A methionine in a loop of the bacterial enamine deaminase RidA stood out at the site studied here, where two helices of an 80-residue minibinder gathered around it. All structures and binding effects described below, however plausible, were computed rather than measured.

Target sequence: MLKTLPFSEAVRAGDLLFVSGEIGSQPGKMGLAPGGITAEARQAIENVRGILQRHGATLSDVVACTVFLADMKEWPAFNNVYKEYFKPPFPARSATGATGLALGARVELQCTAYVPGTR

Starting binder: SRWVEELEGEFSEELREKAREFDELLEEAAQRPEFERLANLILQYAARELLPQSEEGRRLERRMVERAQEVLDEWERRRQ

Co-folded model of the target and the binder:
Amino acid sequence: MLKTLPFSEAVRAGDLLFVSGEIGSQPGKMGLAPGGITAEARQAIENVRGILQRHGATLSDVVACTVFLADMKEWPAFNNVYKEYFKPPFPARSATGATGLALGARVELQCTAYVPGTR
Amino acid sequence: SRWVEELEGEFSEELREKAREFDELLEEAAQRPEFERLANLILQYAARELLPQSEEGRRLERRMVERAQEVLDEWERRRQ
Repeated sequence: MLKTLPFSEAVRAGDLLFVSGEIGSQPGKMGLAPGGITAEARQAIENVRGILQRHGATLSDVVACTVFLADMKEWPAFNNVYKEYFKPPFPARSATGATGLALGARVELQCTAYVPGTR
Repeated sequence: SRWVEELEGEFSEELREKAREFDELLEEAAQRPEFERLANLILQYAARELLPQSEEGRRLERRMVERAQEVLDEWERRRQ
């Protein structure tokens, strides 16, 4: 039995699903998707999407996001990728610079989804 | 574990204890069918929670990435 890591991939509270922050870790290989902020942003959003799917939700259910960037100069590049995945009405959003992202990640994305209990 | 023994002399005893915790989590997770997803989570946990924000910590982080990749490669070979 795996030792408990001190966090869940997602937690449901009422109708809200809180998804843990995701960096651009790639499937099938250790570490971050190669290609800098654009590749990492795509992979981070795909990782969030995968968690949502395992919990019966989609990106269109996301109502709020917090974006942590290692370098705020990379905000436009992140935002271009973000707009490929999220459509109006957009989630509420905060974005800020951060140090110490795991593995030297360029971005970490935390999302919350509205998923009514009857669905 | 053999990997942790290879770190002797390169890292402090405190960091080697952290490396042991990491390696134990990795080996336990390798017994599970979802290891591919778990391996990166364990690596992120170690980077964030086990390692100091120091040059020695960053050196150990790099060794942990290499070790996790090695275990993942072995795990994938067993599935072929």

Each design was built on and compared with the reference, the best design so far, initially the starting binder. Residues belong to the binder unless assigned to the target.

## Design 1

R37I+A39E+R48Y was flagged for a large predicted loss of affinity. Arg37 and Arg48 had formed salt bridges with target Glu9 and Glu108, respectively, while Ala39 lay against target Met30. The mutant could not be placed reliably on the target, so its contacts offered no explanation.

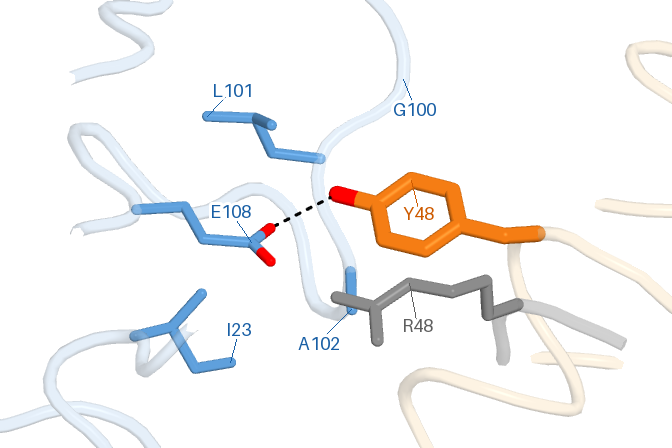
R48Y near target Ala102 and Glu108, with the old side chain gray, the new one orange and target residues blue. Only one of the repeated predictions is pictured each time, with dashes for its possible hydrogen bonds; the text counts only contacts that most of the models share.

## Design 2

When E28V+E36S+E61V was introduced, predicted binding stayed about level. Glu28 had hydrogen-bonded to the backbone of target Met1 and Leu2, Glu36 to that of target Gly28, and Glu61 had rested on target Leu103. Their replacements made glancing contacts at most, suggesting that these interactions contributed little net benefit.

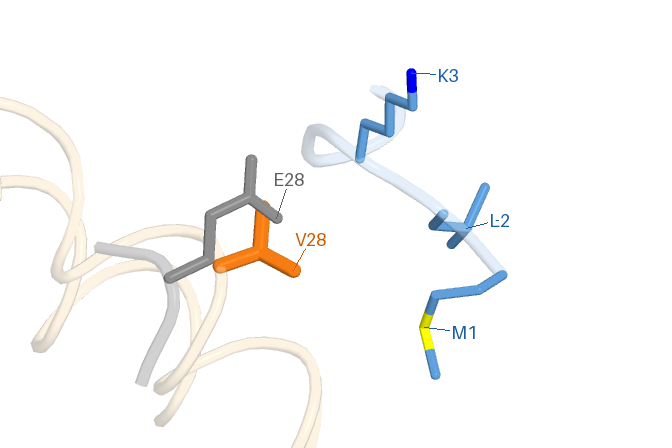
E28V beside target Met1, Leu2 and Lys3.

## Design 3

With L72W, the binder was expected to bind much as before. Leucine had contacted target Gly28 and Lys29; tryptophan met target Gly28 and Met30 and hydrogen-bonded to the glycine backbone. Glu36 lost its own bond there, perhaps cancelling the gain.

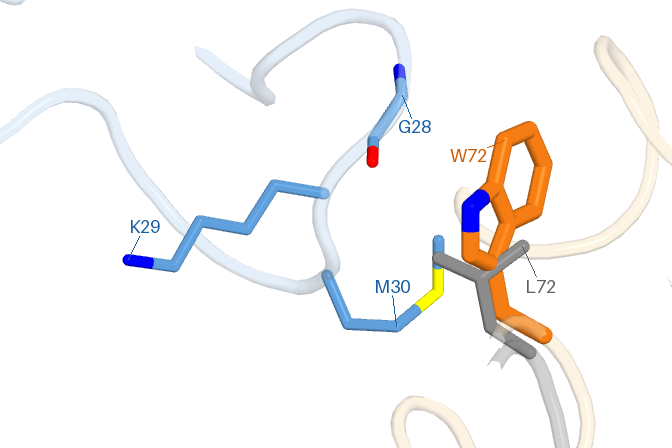
L72W with target Gly28, Lys29 and Met30.

## Design 4

The L25F mutation left predicted affinity essentially intact. Leucine had only grazed target Leu2 and Leu5, whereas phenylalanine lay along target Lys3, Thr4 and Leu5. Loss of the salt bridge from Arg37 to target Glu9 may have offset this packing.

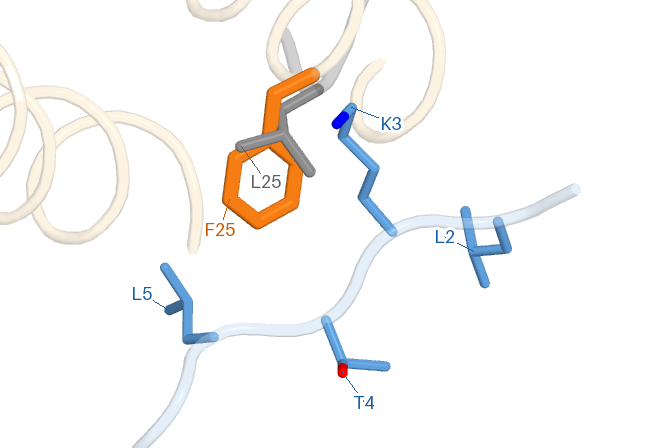
L25F alongside target Leu2 through Leu5.

## Design 5

N40Q+L41R+Q44H registered a predicted gain in affinity and became the reference. Gln40 preserved the asparagine's packing against target Ser25 and Met30 and its backbone hydrogen bonds to target Gln26 and Lys29, though not Gly31. Arg41 reached target Phe7 and Glu9, where leucine had lacked a stable contact. His44 touched target Ala102 instead of Ile23 and Ser25.

A long, positive side chain beside an aromatic ring and a carboxylate plausibly helped, but none of the three mutations was tested alone.

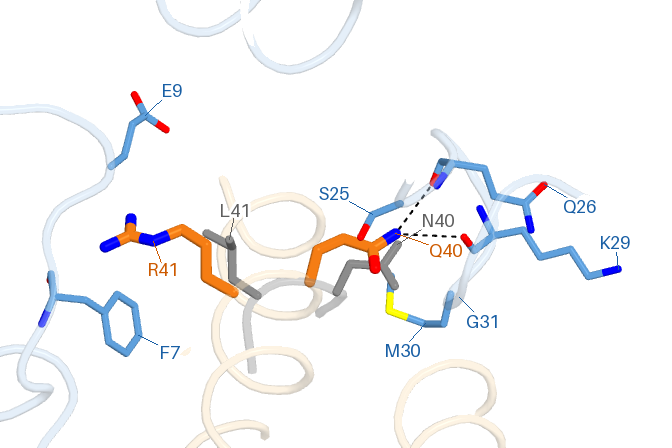
N40Q+L41R among target Phe7, Glu9, Gln26, Lys29 and Met30.

## Design 6

When Q69R was made, predicted binding fell. Arginine retained the glutamine's packing and backbone hydrogen bond at target Met30 but lost contact with target Lys29, and Gln40 left target Ser25. Added positive charge may have been unwelcome near that lysine.

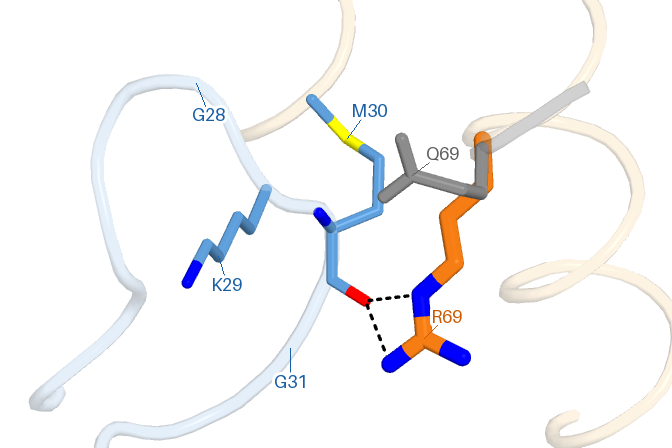
Q69R beside target Lys29 and Met30.

## Design 7

With E36R+L43F+R58H, the binder was expected to bind far less avidly. Arg36 touched target Gly28 without the glutamate's backbone hydrogen bond, and position 58 remained out of contact. Phe43 added target Leu103 to the leucine's contact with target Met30, but Ala39 lost its hold on that methionine. The ring may have crowded the interface, although this design did not isolate it.

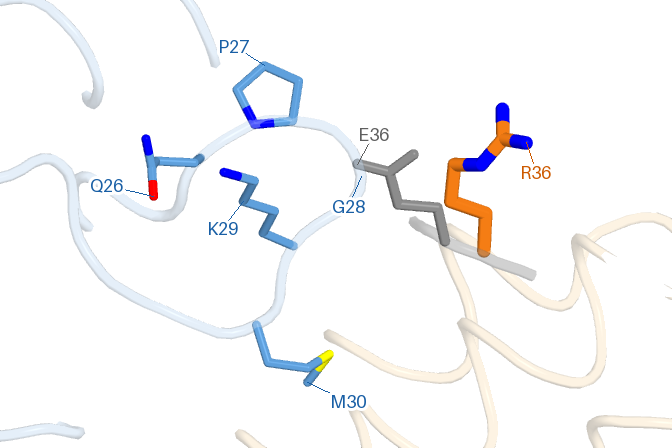
E36R near target Gln26 through Met30.

## Design 8

The E21W mutation had little effect on predicted affinity. Tryptophan lay against target Met1 and Leu5, where glutamate had made no lasting contact. Packing against a possibly flexible chain end apparently earned little.

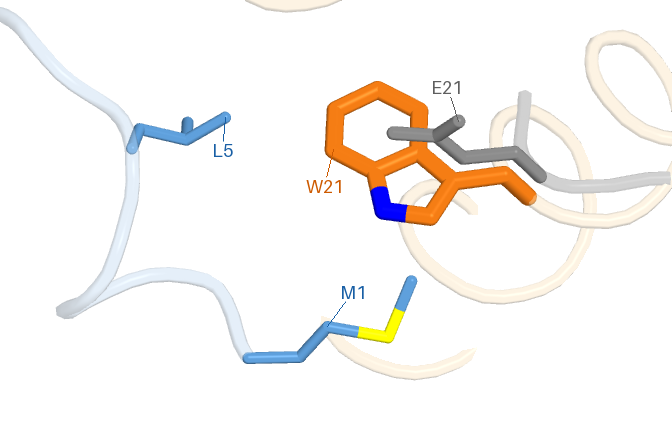
E21W with target Met1 and Leu5.

## Design 9

E36D+P52A+V71L emerged as roughly neutral for predicted affinity. The shorter Asp36 lost the backbone hydrogen bond to target Gly28, again suggesting that it was dispensable. Positions 52 and 71 had no consistent target partner before or after.

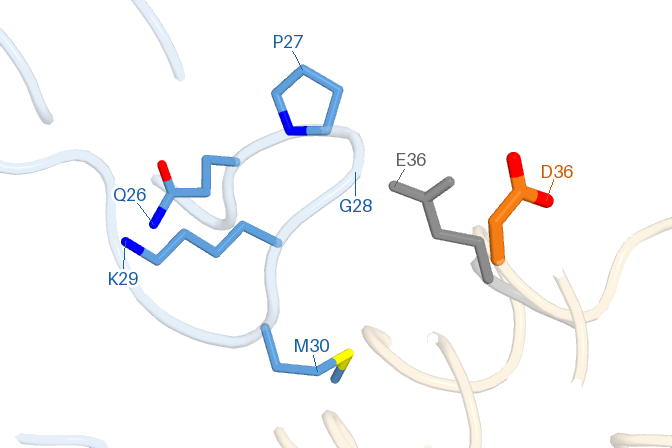
E36D near target Pro27, Gly28 and Lys29.

## Design 10

When E8S+R41L+L50F was introduced, predicted binding declined. Leu41 kept the arginine's contact with target Phe7 but not with target Glu9. Since positions 8 and 50 stayed out of contact, losing the arginine was the likeliest cause, though unproven.

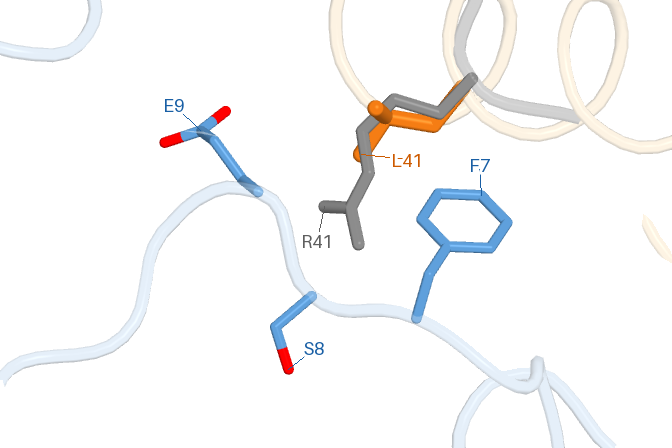
R41L beside target Phe7, Ser8 and Glu9.

## Design 11

With R48E, the binder was expected to bind more avidly, and this mutation joined N40Q+L41R+Q44H in the reference. Arginine had touched target Ala102 and formed a salt bridge with target Glu108; glutamate surrendered both and placed like charges together. These local contacts did not explain the gain.

Elsewhere, Gln40 acquired a backbone hydrogen bond to target Gly31, Leu38 met target Leu5, and Leu25 shifted to target Pro6. The binder may therefore have settled more favorably as a whole.

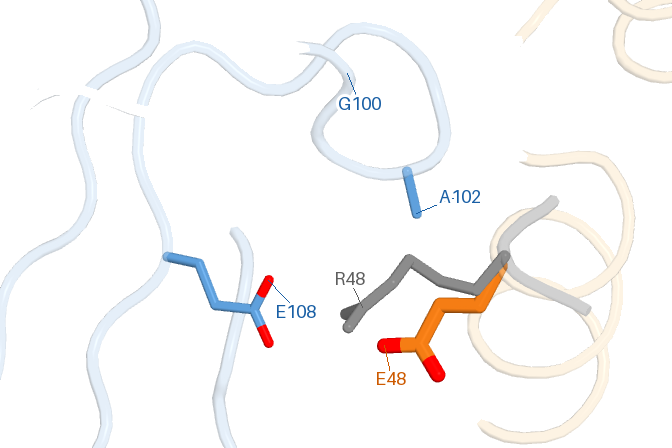
R48E with target Gly100, Ala102 and Glu108.

## Design 12

The L25M+Q40T+A68Y mutations severely compromised predicted affinity. The short Thr40 merely brushed the loop, losing the glutamine's backbone hydrogen bonds to target Gln26, Lys29 and Gly31. Tyr68 bonded to the backbone of target Lys29 but abandoned the alanine's contact with target Met30, while Met25 reached target Leu5 as well as Pro6. A disrupted grip on the methionine's loop was a plausible cause.

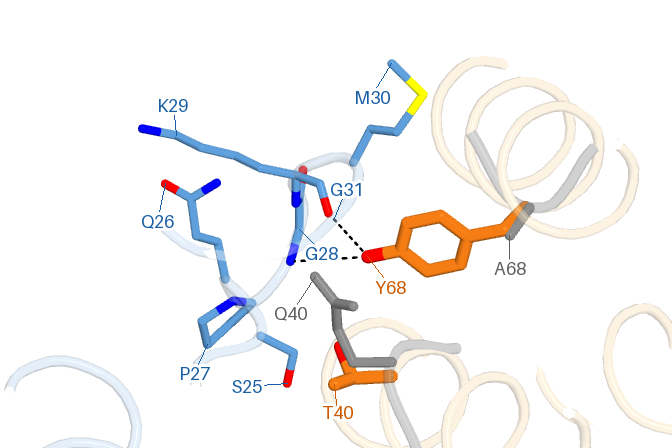
Q40T+A68Y around target Ser25 through Gly31.

## Design 13

R41Q+L51A+E61V was flagged for a predicted loss of affinity. Gln41 still met target Phe7 and hydrogen-bonded to target Glu9, but lacked the salt bridge that Arg41 made with target Glu22 in this reference. Ala51 lost the leucine's contact with target Gly100, and Val61 lost the glutamate's backbone hydrogen bond to target Leu103. Earlier tolerance of E61V in design 2 pointed tentatively to the other two mutations.

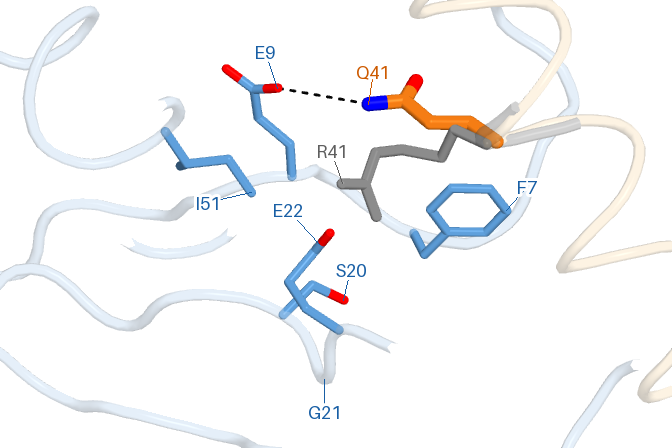
R41Q among target Phe7, Glu9 and Glu22.

## Design 14

When L43Y was made, predicted binding dropped sharply. Leucine had rested against target Leu103; tyrosine touched target Met30 as well, while Leu38 and Ile42 lost target Leu5 and Phe7, respectively. Together with design 7, this single mutation suggested that an aromatic ring was too bulky here.

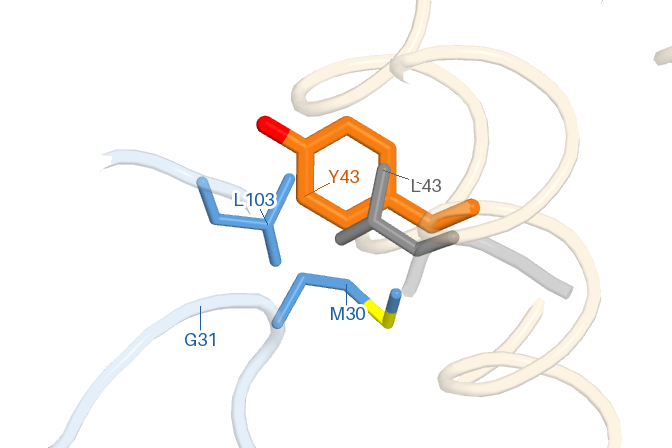
L43Y with target Met30, Gly31 and Leu103.

## Design 15

With R32A, the binder was expected to bind about as well as the reference. Arginine had only skimmed target Leu2, Lys3 and Leu5, so alanine, which made no stable contact, presumably sacrificed little.

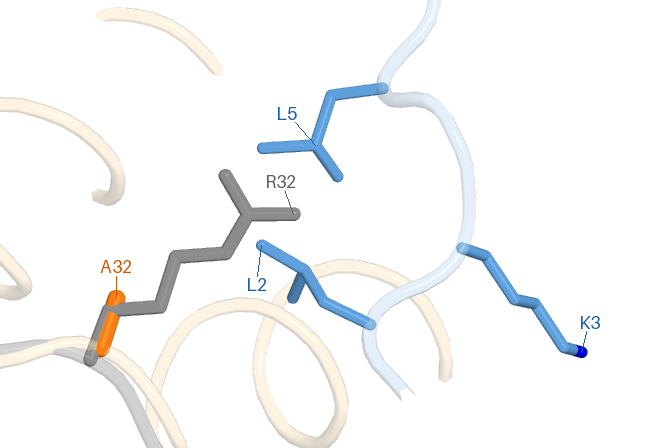
R32A near target Leu2, Lys3 and Leu5.

## Design 16

The E28S mutation spared predicted affinity. Serine lost the glutamate's contact with target Leu2 but kept its packing and backbone hydrogen bond at target Lys3. As in design 2, a long acidic side chain seemed unnecessary.

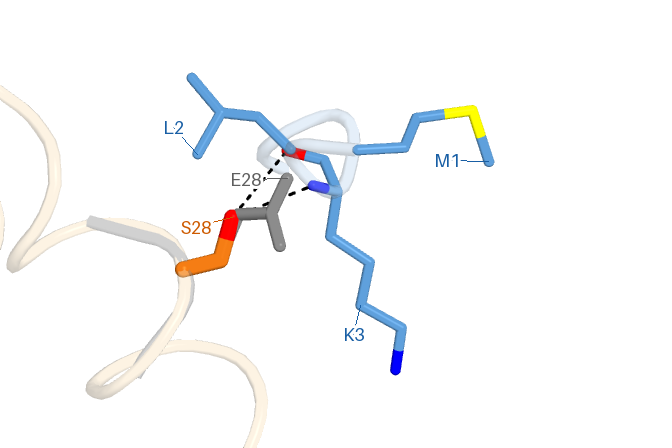
E28S beside target Met1, Leu2 and Lys3.

## Design 17

L25M+E28S+A68L incurred a large predicted loss of affinity. Met25 added a contact with target Leu5, Ser28 scarcely reached the target, and Leu68 replaced alanine against target Met30. Gln40 lost its bond to target Gly31.

Because E28S alone had been neutral and position 25 had tolerated phenylalanine, bulk at position 68 was the leading suspect. However, both designs that enlarged Ala68 also carried L25M, which could not be cleared.

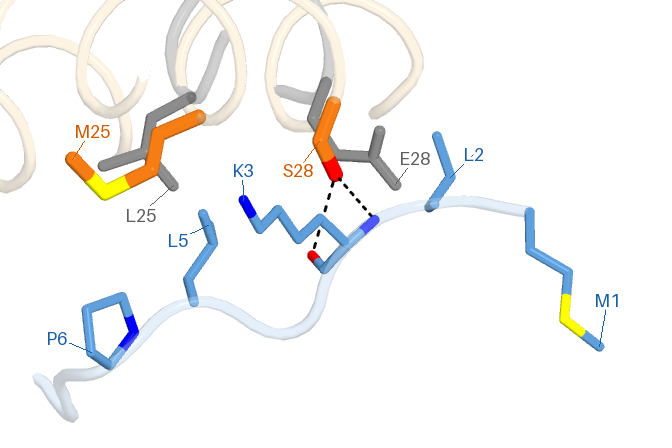
L25M+E28S alongside target Leu2, Lys3, Leu5 and Pro6.

## The final design and the target's preferences

Design 11, carrying N40Q+L41R+Q44H+R48E, was the best overall. It was predicted to bind far better than the starting binder, with a confidently modelled interface.

Final binder: SRWVEELEGEFSEELREKAREFDELLEEAAQRPEFERLAQRILHYAAEELLPQSEEGRRLERRMVERAQEVLDEWERRRQ

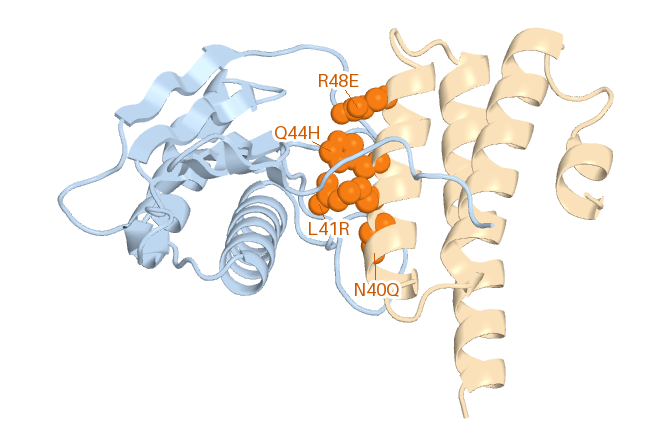
The final complex, with the target pale blue, the binder pale orange and the side chains changed from the start as orange spheres.

The predictions favored an interface carried by the binder's third helix. There, Gln40 offered an amide to the backbone of target Gln26, Lys29 and Gly31, while Arg41 supplied length and positive charge beside target Phe7, Glu9 and Glu22. His44 accompanied them against target Ile23, its separate contribution unknown. Glutamate was preferred to arginine at position 48, despite nearby target Glu108.

Around target Met30 and Leu103, the predictions favored compact packing, with alanine at positions 39 and 68, leucine at 43 and neutral glutamine at 69. They argued against aromatic rings at 43 and arginine at 69 and, less conclusively, against threonine at 40, uncharged residues at 41 and bulk at 68. Extra contacts with the target's N-terminus brought no predicted benefit on their own.